The target is a molybdenum ABC transporter ATP-binding protein from an unclassified Campylobacter, possibly just one domain of it.

Target sequence: MNVLAGKILSFHHKDEIFLVKVELERGEIFNVLMLDFPSLHAKLNSNIELLFKEDELILSSKEVLLGVENKLSLEIQSFTKGAILSQVFFKDNLSALLSNEAFELLNLAPSQKIFGYIKPSDIMLKV

Starting nanobody, numbered sequentially: QVQLQESGGGLVQPGGSLRLSCAASGTNSRLFDVGWYRQAPGKERELVASITSDDTTNYAESVEGRFTISRDNVKNTLYLQMNSLKPEDTAMYYCRDWLRFSWGQGTQVTVSS

A model of the two together, with the target as the first chain:
């Protein structure tokens, strides 16, 4: 589970759909979309954590324009290759989990800077 | 690509009012997701009020009911109406465009008893 700390910049809901904008301590601004969520008592400047799974972090060796607005600039520290899956470890205790085929296609190296993308709906908030 | 300039700060007595302005200029100077921040000496910069492109407004608890954020899309100008000012509102006030990560230079508000 990846964890990013941040502060709430804005929040808005209609029915059970919540859209929360968060400034990460890292400096990026993320959107989080929550469905069927009981009333979150969010207020401006509240400290929160963003949680997402390692396999929900989409990696790209180049900056690309996607239909996913949440982007991280990442620096590779190390990686481990298993029988089916490979794990890539980044600075700030972040990691991604890929199939071995996807890992080979990226041709990654330690200290390489790459990009990670996360859908707003793949993120959970923790107070 | 967008340049922000705050104005309207000054010295005011407790209980007084001020209206801050943030004018946007440059190419593509429309304001969509924007906020007012403040920083008192020795303290961290904090968000005071925000307005998003759908006109949703949010306020910090310390200013709710006293401050009003608004936007003029014709003039590309963000406003902060500050009423019932208190000494603890003394700070440098900044506007910020969240989409383009732009900051203004700030305007000083001083509330002295």
């Amino acid at each position: 589970m990846n964890v990013l700390a941040g502060k709430i910049l804005s929040f808005h809901h209609k029915d059970e759909i919540f859209l929360v904008k968060v400034e990460l301590e890292r400096g990026e601004i993320f959107n989080v979309l929550m469905l069927d969520f009981p009333s979150l008592h969010a207020k401006l400047n509240s400290n929160i954590e963003l949680l997402f799974k390692e396999d929900e972090l989409i990696l790209s060796s180049k900056e690309v324009l996607l239909g996913v607005e949440n982007k991280l600039s990442l620096e590779i520290q190390s990686f481990t290759k298993g029988a089916i899956l490979s794990q890539v470890f980044f600075k700030d205790n972040l990691s991604a989990l890929l199939s071995n085929e996807a890992f080979e296609l990226l041709n990654l190296a330690p200290s390489q800077k790459i990009f990670g993308y996360i859908k707003p709906s793949d993120i959970m908030l923790k107070v | 690509q967008v340049q922000l300039q705050e104005s309207g700060g000054g010295l005011v007595q407790p209980g007084g009012s001020l209206r801050l302005s943030c004018a946007a200029s440059g190419t593509n100077s429309r304001l969509f997701d924007v906020g007012w921040y403040r920083q008192a000496p020795g303290k961290e910069r904090e968000l005071v009020a925000s307005i998003t492109s759908d006109d949703t407004t949010n306020y910090a608890e310390s200013v709710e009911g006293r401050f009003t954020i608004s936007r003029d899309n014709v003039k590309n100008t963000l406003y902060l109406q500050m009423n019932s000012l208190k000494p603890e509102d003394t700070a440098m006030y900044y506007c910020r465009d969240w989409l383009r990560f732009s900051w203004g230079q700030g305007t000083q508000v001083t509330v002295s008893s």

All structures and binding effects here were computed, not measured.

## Position 101

The first mutant carried F101→W in the binder's CDR3. The starting design, our initial reference, had no reliable pose, so F101 had no assignable partners. The predicted verdict was a probable impairment. The tryptophan mutant did not settle on the target either, leaving no contacts to explain the result, and it was dropped.

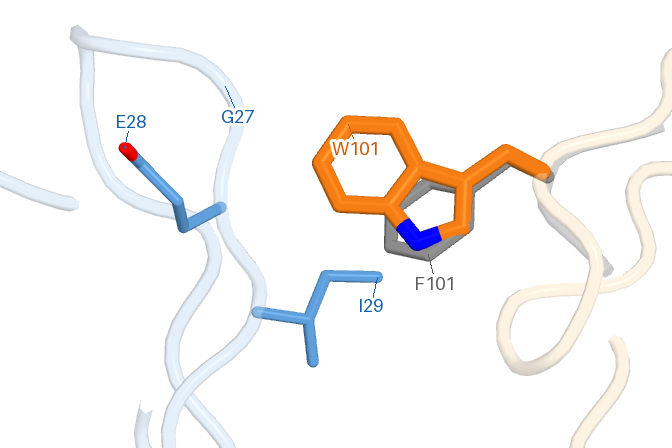
F101→W near target G27, E28 and I29, with the old side chain gray, the new one orange and target residues blue. Each close-up shows one of several predicted models, with close polar atoms joined by dashes; the text follows the consensus of the predictions, so the two can differ.

## Positions 52 and 54

T52→P + D54→P altered two CDR2 residues that likewise had no defined contacts. With these changes, the binder was predicted to bind far more tightly, and this mutant became the reference. A pose emerged in which P52 lay against target S10 and H12, while P54 found no lasting partner. Proline restricts the backbone and may have preorganized the loop, though this mutant could not apportion the credit.

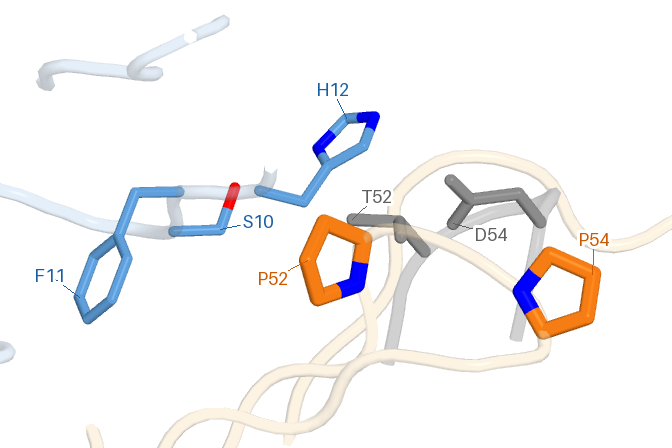
T52→P + D54→P with target S10, F11 and H12.

## Positions 33 and 58

In D33→Y + N58→K, the CDR1 aspartate had rested against target K21 in a salt bridge. The CDR2 asparagine had hydrogen-bonded to the backbone of target F11 and packed against F11 and L44. The pair left a much weaker predicted binder and was discarded. No dependable pose remained, and either disrupted polar contact could have been responsible.

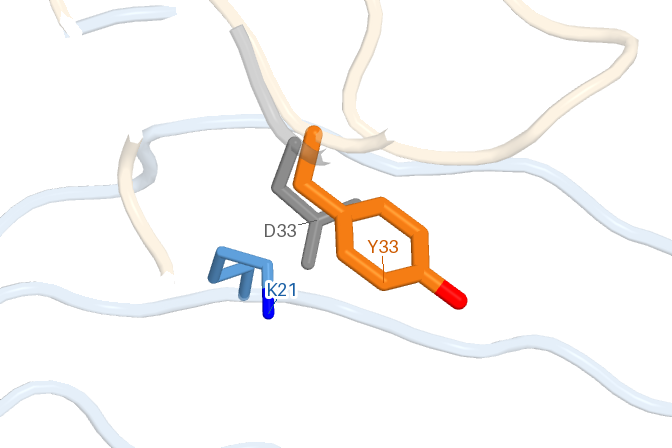
D33→Y laid onto the reference pose, beside target K21.

## Position 59

Y59→W enlarged a CDR2 residue that only grazed target L44. The computation made it a probable wash, and the reference stood. Tryptophan also just brushed L44, although binder N58 picked up target S10. The position seemed too peripheral for a larger ring to matter.

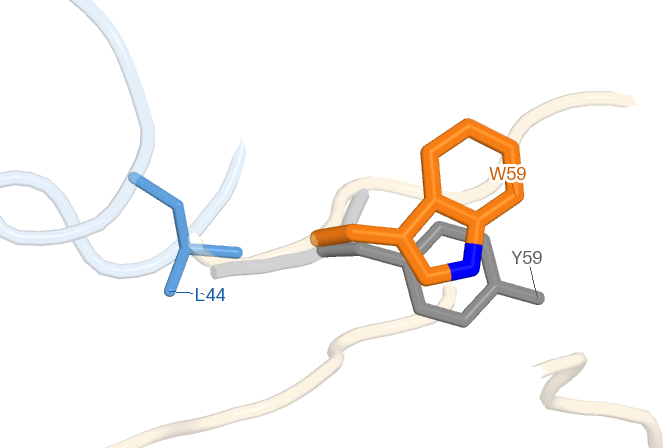
Y59→W beside target L44.

## Position 101, glutamine

F101→Q replaced a ring that, in the reference pose, leaned on target I29. With glutamine, the binder appeared in the model to bind more tightly, and the change was kept. Q101 still touched I29, so the contacts did not explain the gain. Perhaps a flexible, polar side chain suited this spot better than a large ring.

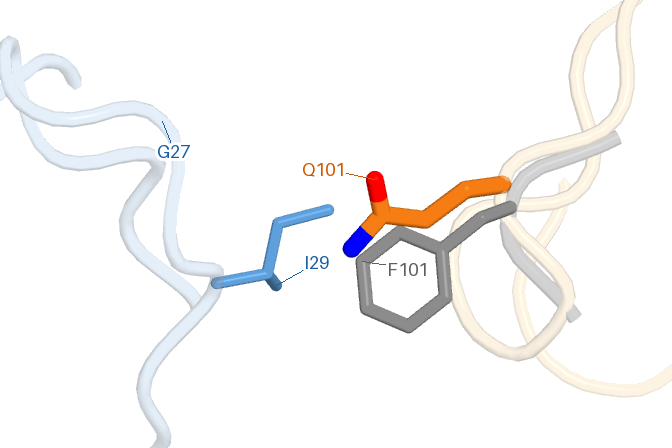
F101→Q with target G27 and I29.

## Positions 56 and 58

T56→Q + N58→L changed a CDR2 threonine lying on target H12 and the asparagine bonded to the target F11 backbone. This left a far weaker binder by prediction, and it was set aside. Q56 kept H12 and hydrogen-bonded to the backbone of target H13, while L58 packed against target S10, F11 and L44. Leucine's side chain cannot hydrogen-bond, and I suspected the lost F11 bond, though the changes were not separated.

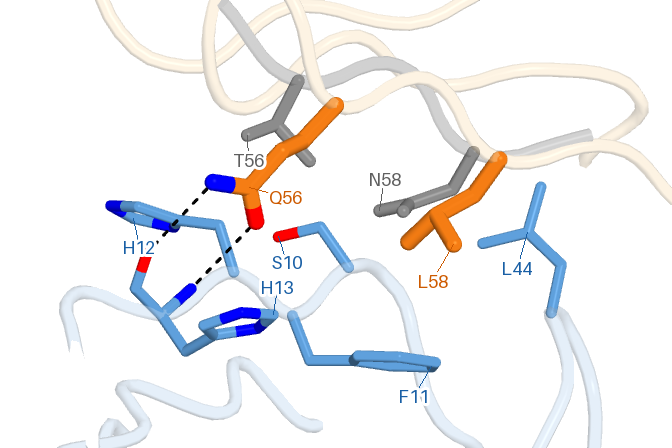
T56→Q + N58→L with target S10, F11, H12, H13 and L44.

## Position 50

S50→R replaced a CDR2 serine hydrogen-bonded to the backbone of target L9. The forecast was a probable, severe impairment, so serine stayed. The mutant had no convincing pose. A serine reaching the target's backbone implies a close approach, which probably left no room for arginine.

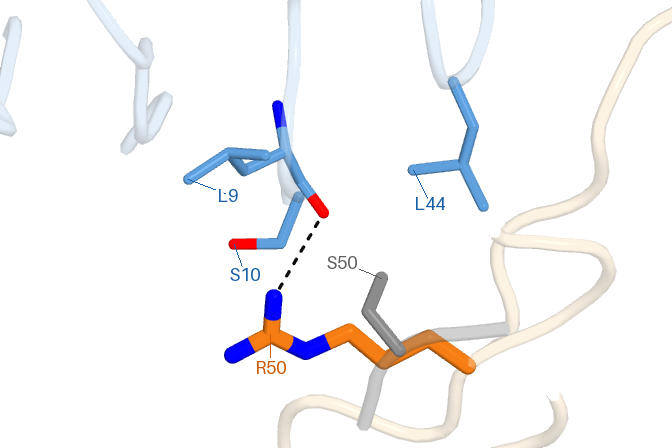
S50→R with target L9, S10 and L44.

## Position 52

P52→T restored the original threonine where proline had packed against target S10, F11 and H12. With this reversion, the binder was predicted to bind far less tightly, and proline was retained. The pose dissolved even with binder P54 present. That isolated P52 as important, presumably for its rigidity, its fit against the target strand, or both.

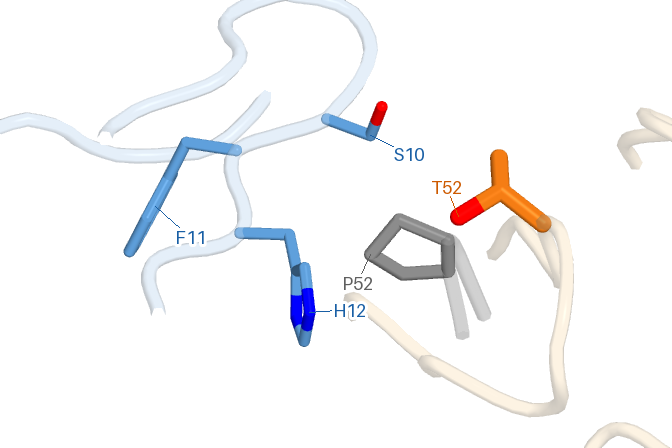
P52→T with target S10, F11 and H12.

## Positions 58 and 96

N58→L + R96→Y replaced the asparagine at target F11 and L44, along with a CDR3 arginine salt-bridged to target E23. The result was a much weaker computed binder, which was not kept. It lacked a trustworthy pose. Leucine 58 had still allowed docking earlier, casting suspicion on the lost arginine without proving its role.

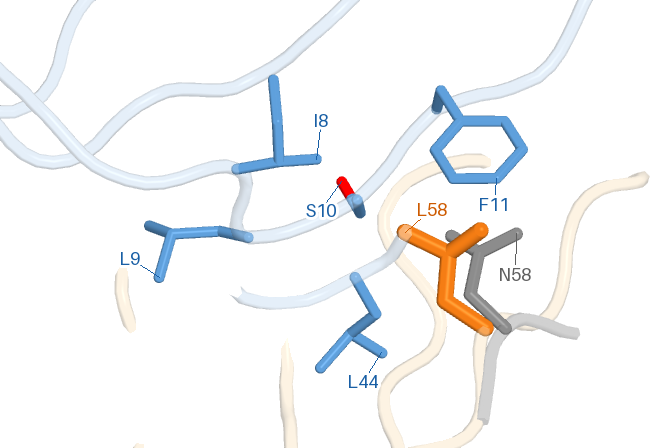
N58→L laid onto the reference pose, with target I8, L9, S10, F11 and L44.

## Position 33, lysine

D33→K reversed the charge of the residue paired with target K21. The prediction was a probable impairment, and a large one, so the reference held. No reliable pose was found, plausibly because a long, positive side chain now faced the target's lysine.

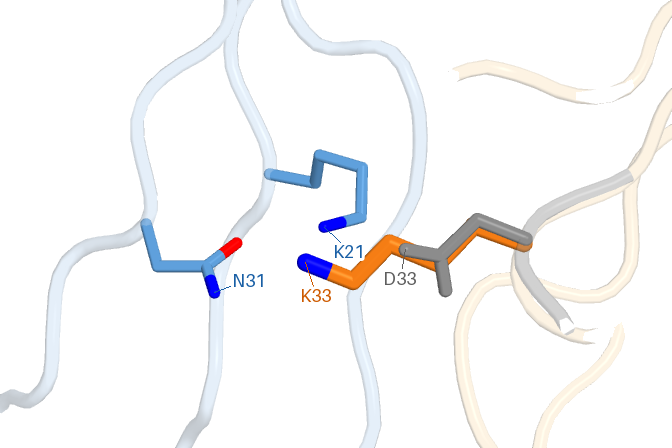
D33→K laid onto the reference pose, near target K21 and N31.

## Position 33, serine

D33→S put a small, neutral residue in place of that same partner of target K21. With serine, the modelled binder held the target far less tightly, and it was rejected. S33 hardly reached K21, and the pose moved. Binder P52 met target K21 and binder R96 reached target G27 and I29, but framework L47 lost target L9 and L44 and its backbone hydrogen bond to N45. The aspartate had apparently helped hold the whole nanobody in register.

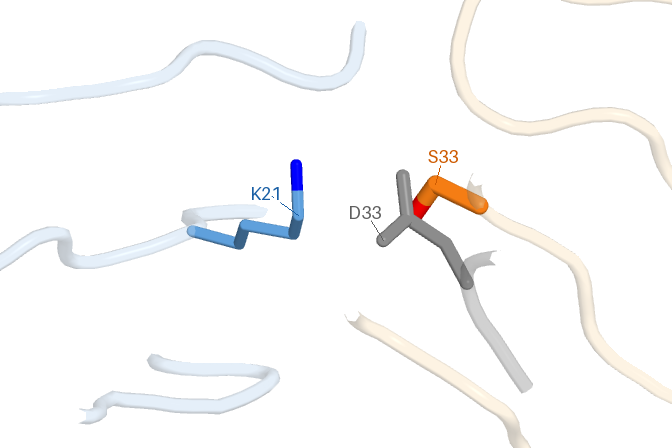
D33→S beside target K21.

## Positions 52 and 56

P52→S + T56→Y changed the proline on target S10, F11 and H12 and the threonine on H12. They left a far weaker predicted binder, and neither was adopted. Y56 kept H12, but S52 only skimmed S10 and H12. Binder S53 lost target H12 and binder N58 lost target F11, despite new contacts with target S10 and G27 elsewhere. CDR2 seemed to loosen without its proline, though tyrosine may have contributed.

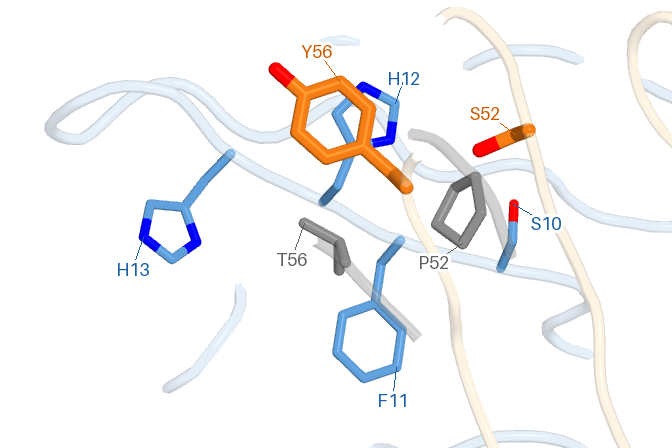
P52→S + T56→Y with target S10, F11, H12 and H13.

## Positions 50 and 96

S50→R + R96→Y replaced the serine bonded to the target L9 backbone and the arginine paired with target E23. The computation pointed to a probable, major impairment, and the reference was unchanged. There was no credible pose. Since S50→R had done that alone, the mutant said little about position 96.

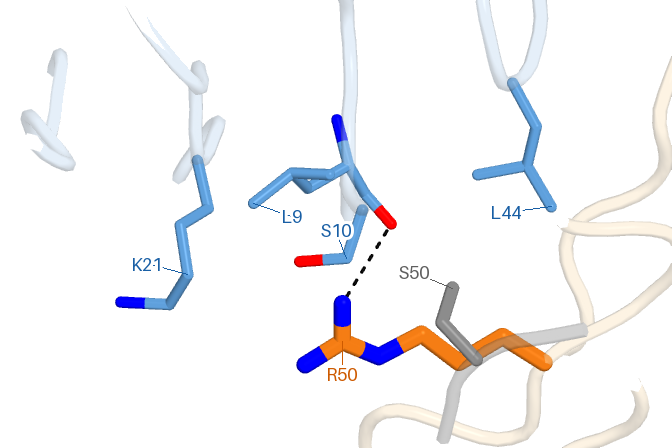
S50→R with target L9, S10, K21 and L44.

## Positions 33 and 96

D33→E + R96→F altered the binder's salt-bridge partners for target K21 and E23. With both changes, the binder was expected to bind much less tightly, and they were dropped. No pose could be trusted. Keeping a negative charge at 33 was not enough here: glutamate may have been too long, or the arginine too important to lose.

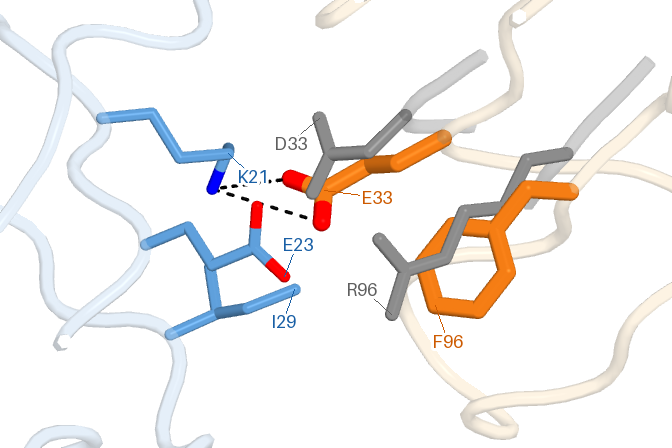
D33→E + R96→F with target K21, E23 and I29.

## Positions 53 and 98

S53→T + W98→Y changed a CDR2 serine touching target H12 and a CDR3 tryptophan spanning target L9, K21 and I29. The pair left a stronger predicted binder, which became the reference. T53 kept H12, and Y98 kept L9 and K21 but released I29. Binder S50 now packed against target S10, and binder D33 traded its K21 salt bridge for a hydrogen bond to S10. The smaller ring may have allowed closer seating on that strand, but neither change was tested alone.

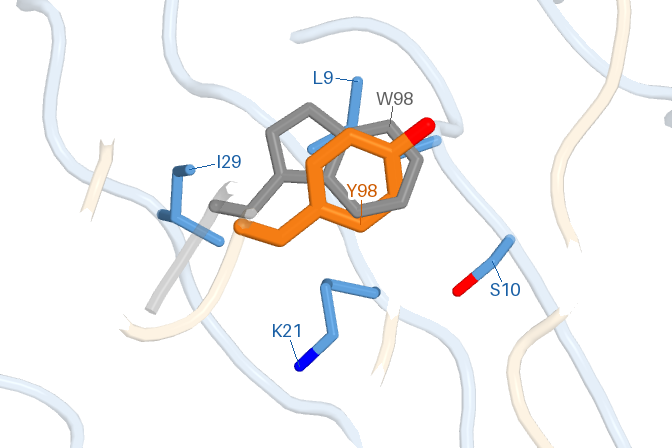
W98→Y with target L9, S10, K21 and I29.

## Positions 50 and 59

S50→G + Y59→R replaced the serine at target L9 and S10 and the tyrosine at the fringe of target L44. The predicted effect was a probable, heavy impairment, and both changes were discarded. The pose was lost. Glycine has no hydroxyl for the L9 bond and adds flexibility, making it my likelier suspect, though arginine could not be cleared.

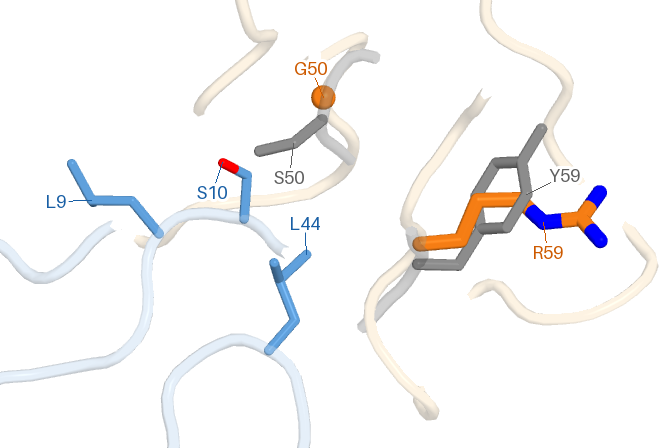
S50→G + Y59→R with target L9, S10 and L44.

## Position 98

Y98→I exchanged the ring lying on target L9 and K21 for a branched aliphatic side chain. With isoleucine, the binder appeared in the model to bind far less tightly, so tyrosine stayed. I98 made only glancing contact with target L9, K21 and I29. Binder D33 regained its K21 salt bridge, but binder D33 and S50 lost target S10, and binder P52 lost target H12. Isoleucine probably lacked the reach and flat face this patch favored.

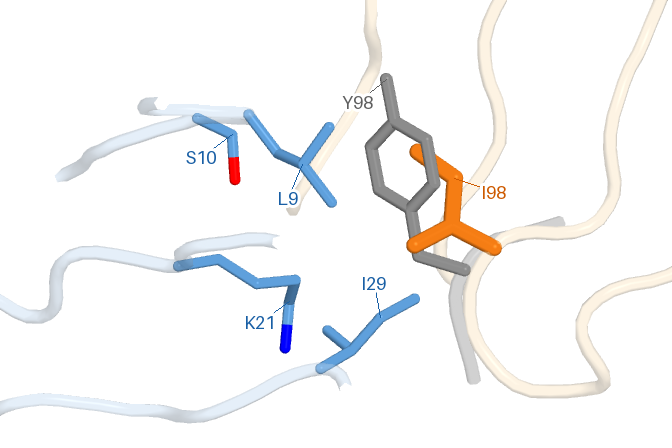
Y98→I with target L9, S10, K21 and I29.

## Positions 52 and 98

P52→T + Y98→F removed the proline on target S10 and H12 and the hydroxyl from the ring on target L9 and K21. This left a much weaker binder in the prediction, and it was not pursued. F98 covered target L9, K21 and I29, while T52 kept only S10. Binder T56 hydrogen-bonded to target H12, but binder T53 lost that histidine, and binder D33 and S50 lost target S10. P52→T had already been costly alone, so the hydroxyl's value remained open.

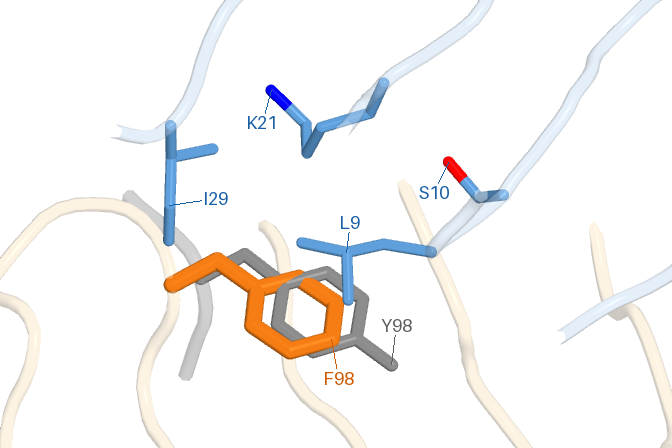
Y98→F with target L9, S10, K21 and I29.

## Positions 98 and 101

Y98→I + Q101→R changed the tyrosine on target L9 and K21 and the glutamine on target I29. The computed outcome was a probable, large impairment, and the reference was kept. I98 held only L9, while R101 retained I29 and hydrogen-bonded to the target G27 backbone. Binder D33 again returned to its K21 salt bridge as it and binder S50 lost target S10. Arginine's extra bond apparently could not offset the missing ring.

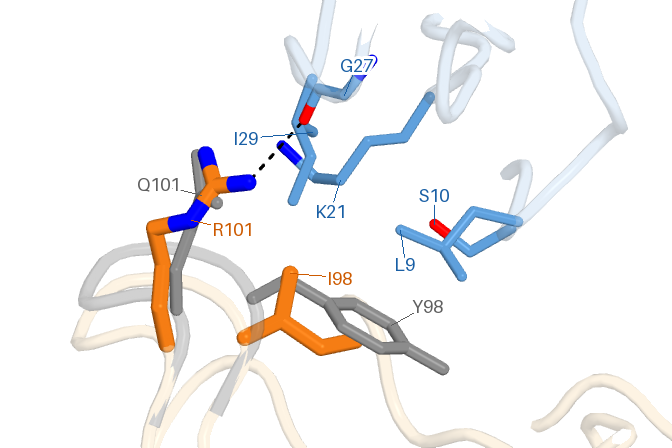
Y98→I + Q101→R with target L9, S10, K21, G27 and I29.

## What the target wants

The best design carried T52→P + S53→T + D54→P + W98→Y + F101→Q. It was predicted to bind far better than the start, with a well-defined interface.

Its sequence: QVQLQESGGGLVQPGGSLRLSCAASGTNSRLFDVGWYRQAPGKERELVASIPTPDTTNYAESVEGRFTISRDNVKNTLYLQMNSLKPEDTAMYYCRDYLRQSWGQGTQVTVSS

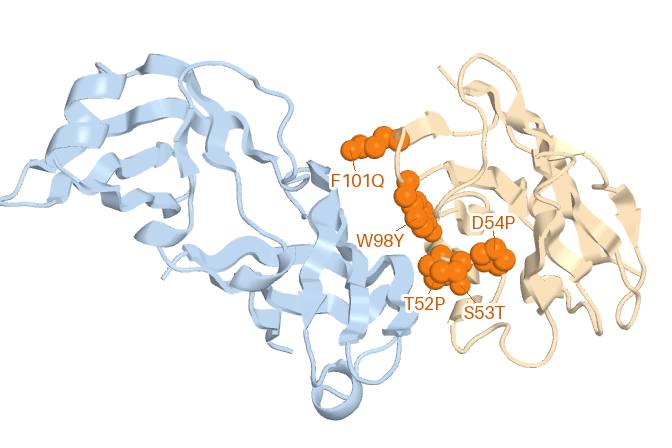
The final complex, with the target pale blue, the binder pale orange and side chains differing from the start as orange spheres.

The predictions favored a CDR2 fitted closely along the target strand from L9 to H12. That meant a small serine at binder position 50 and an asparagine at 58 to hydrogen-bond to the target backbone, a proline at 52, and threonines at 53 and 56 against target H12. The proline had the clearest support, whereas 53, 56 and 58 were only changed in pairs.

Around this core, the models favored a short aspartate at 33 near target S10 and K21, an aromatic ring at 98 over target L9 and K21, and glutamine over phenylalanine at 101 beside target I29. Binder R96 paired with target E23, though its role was never isolated. The unchanged framework also contributed, with L47 against target L9, L44 and N45, and E61 salt-bridged to target K43.

The predictions argued against bulk at 50, losing the proline at 52, lysine or serine at 33, and isoleucine at 98. They also discouraged chasing individual bonds, since several mutants gained a hydrogen bond or recovered the K21 salt bridge and still fared much worse.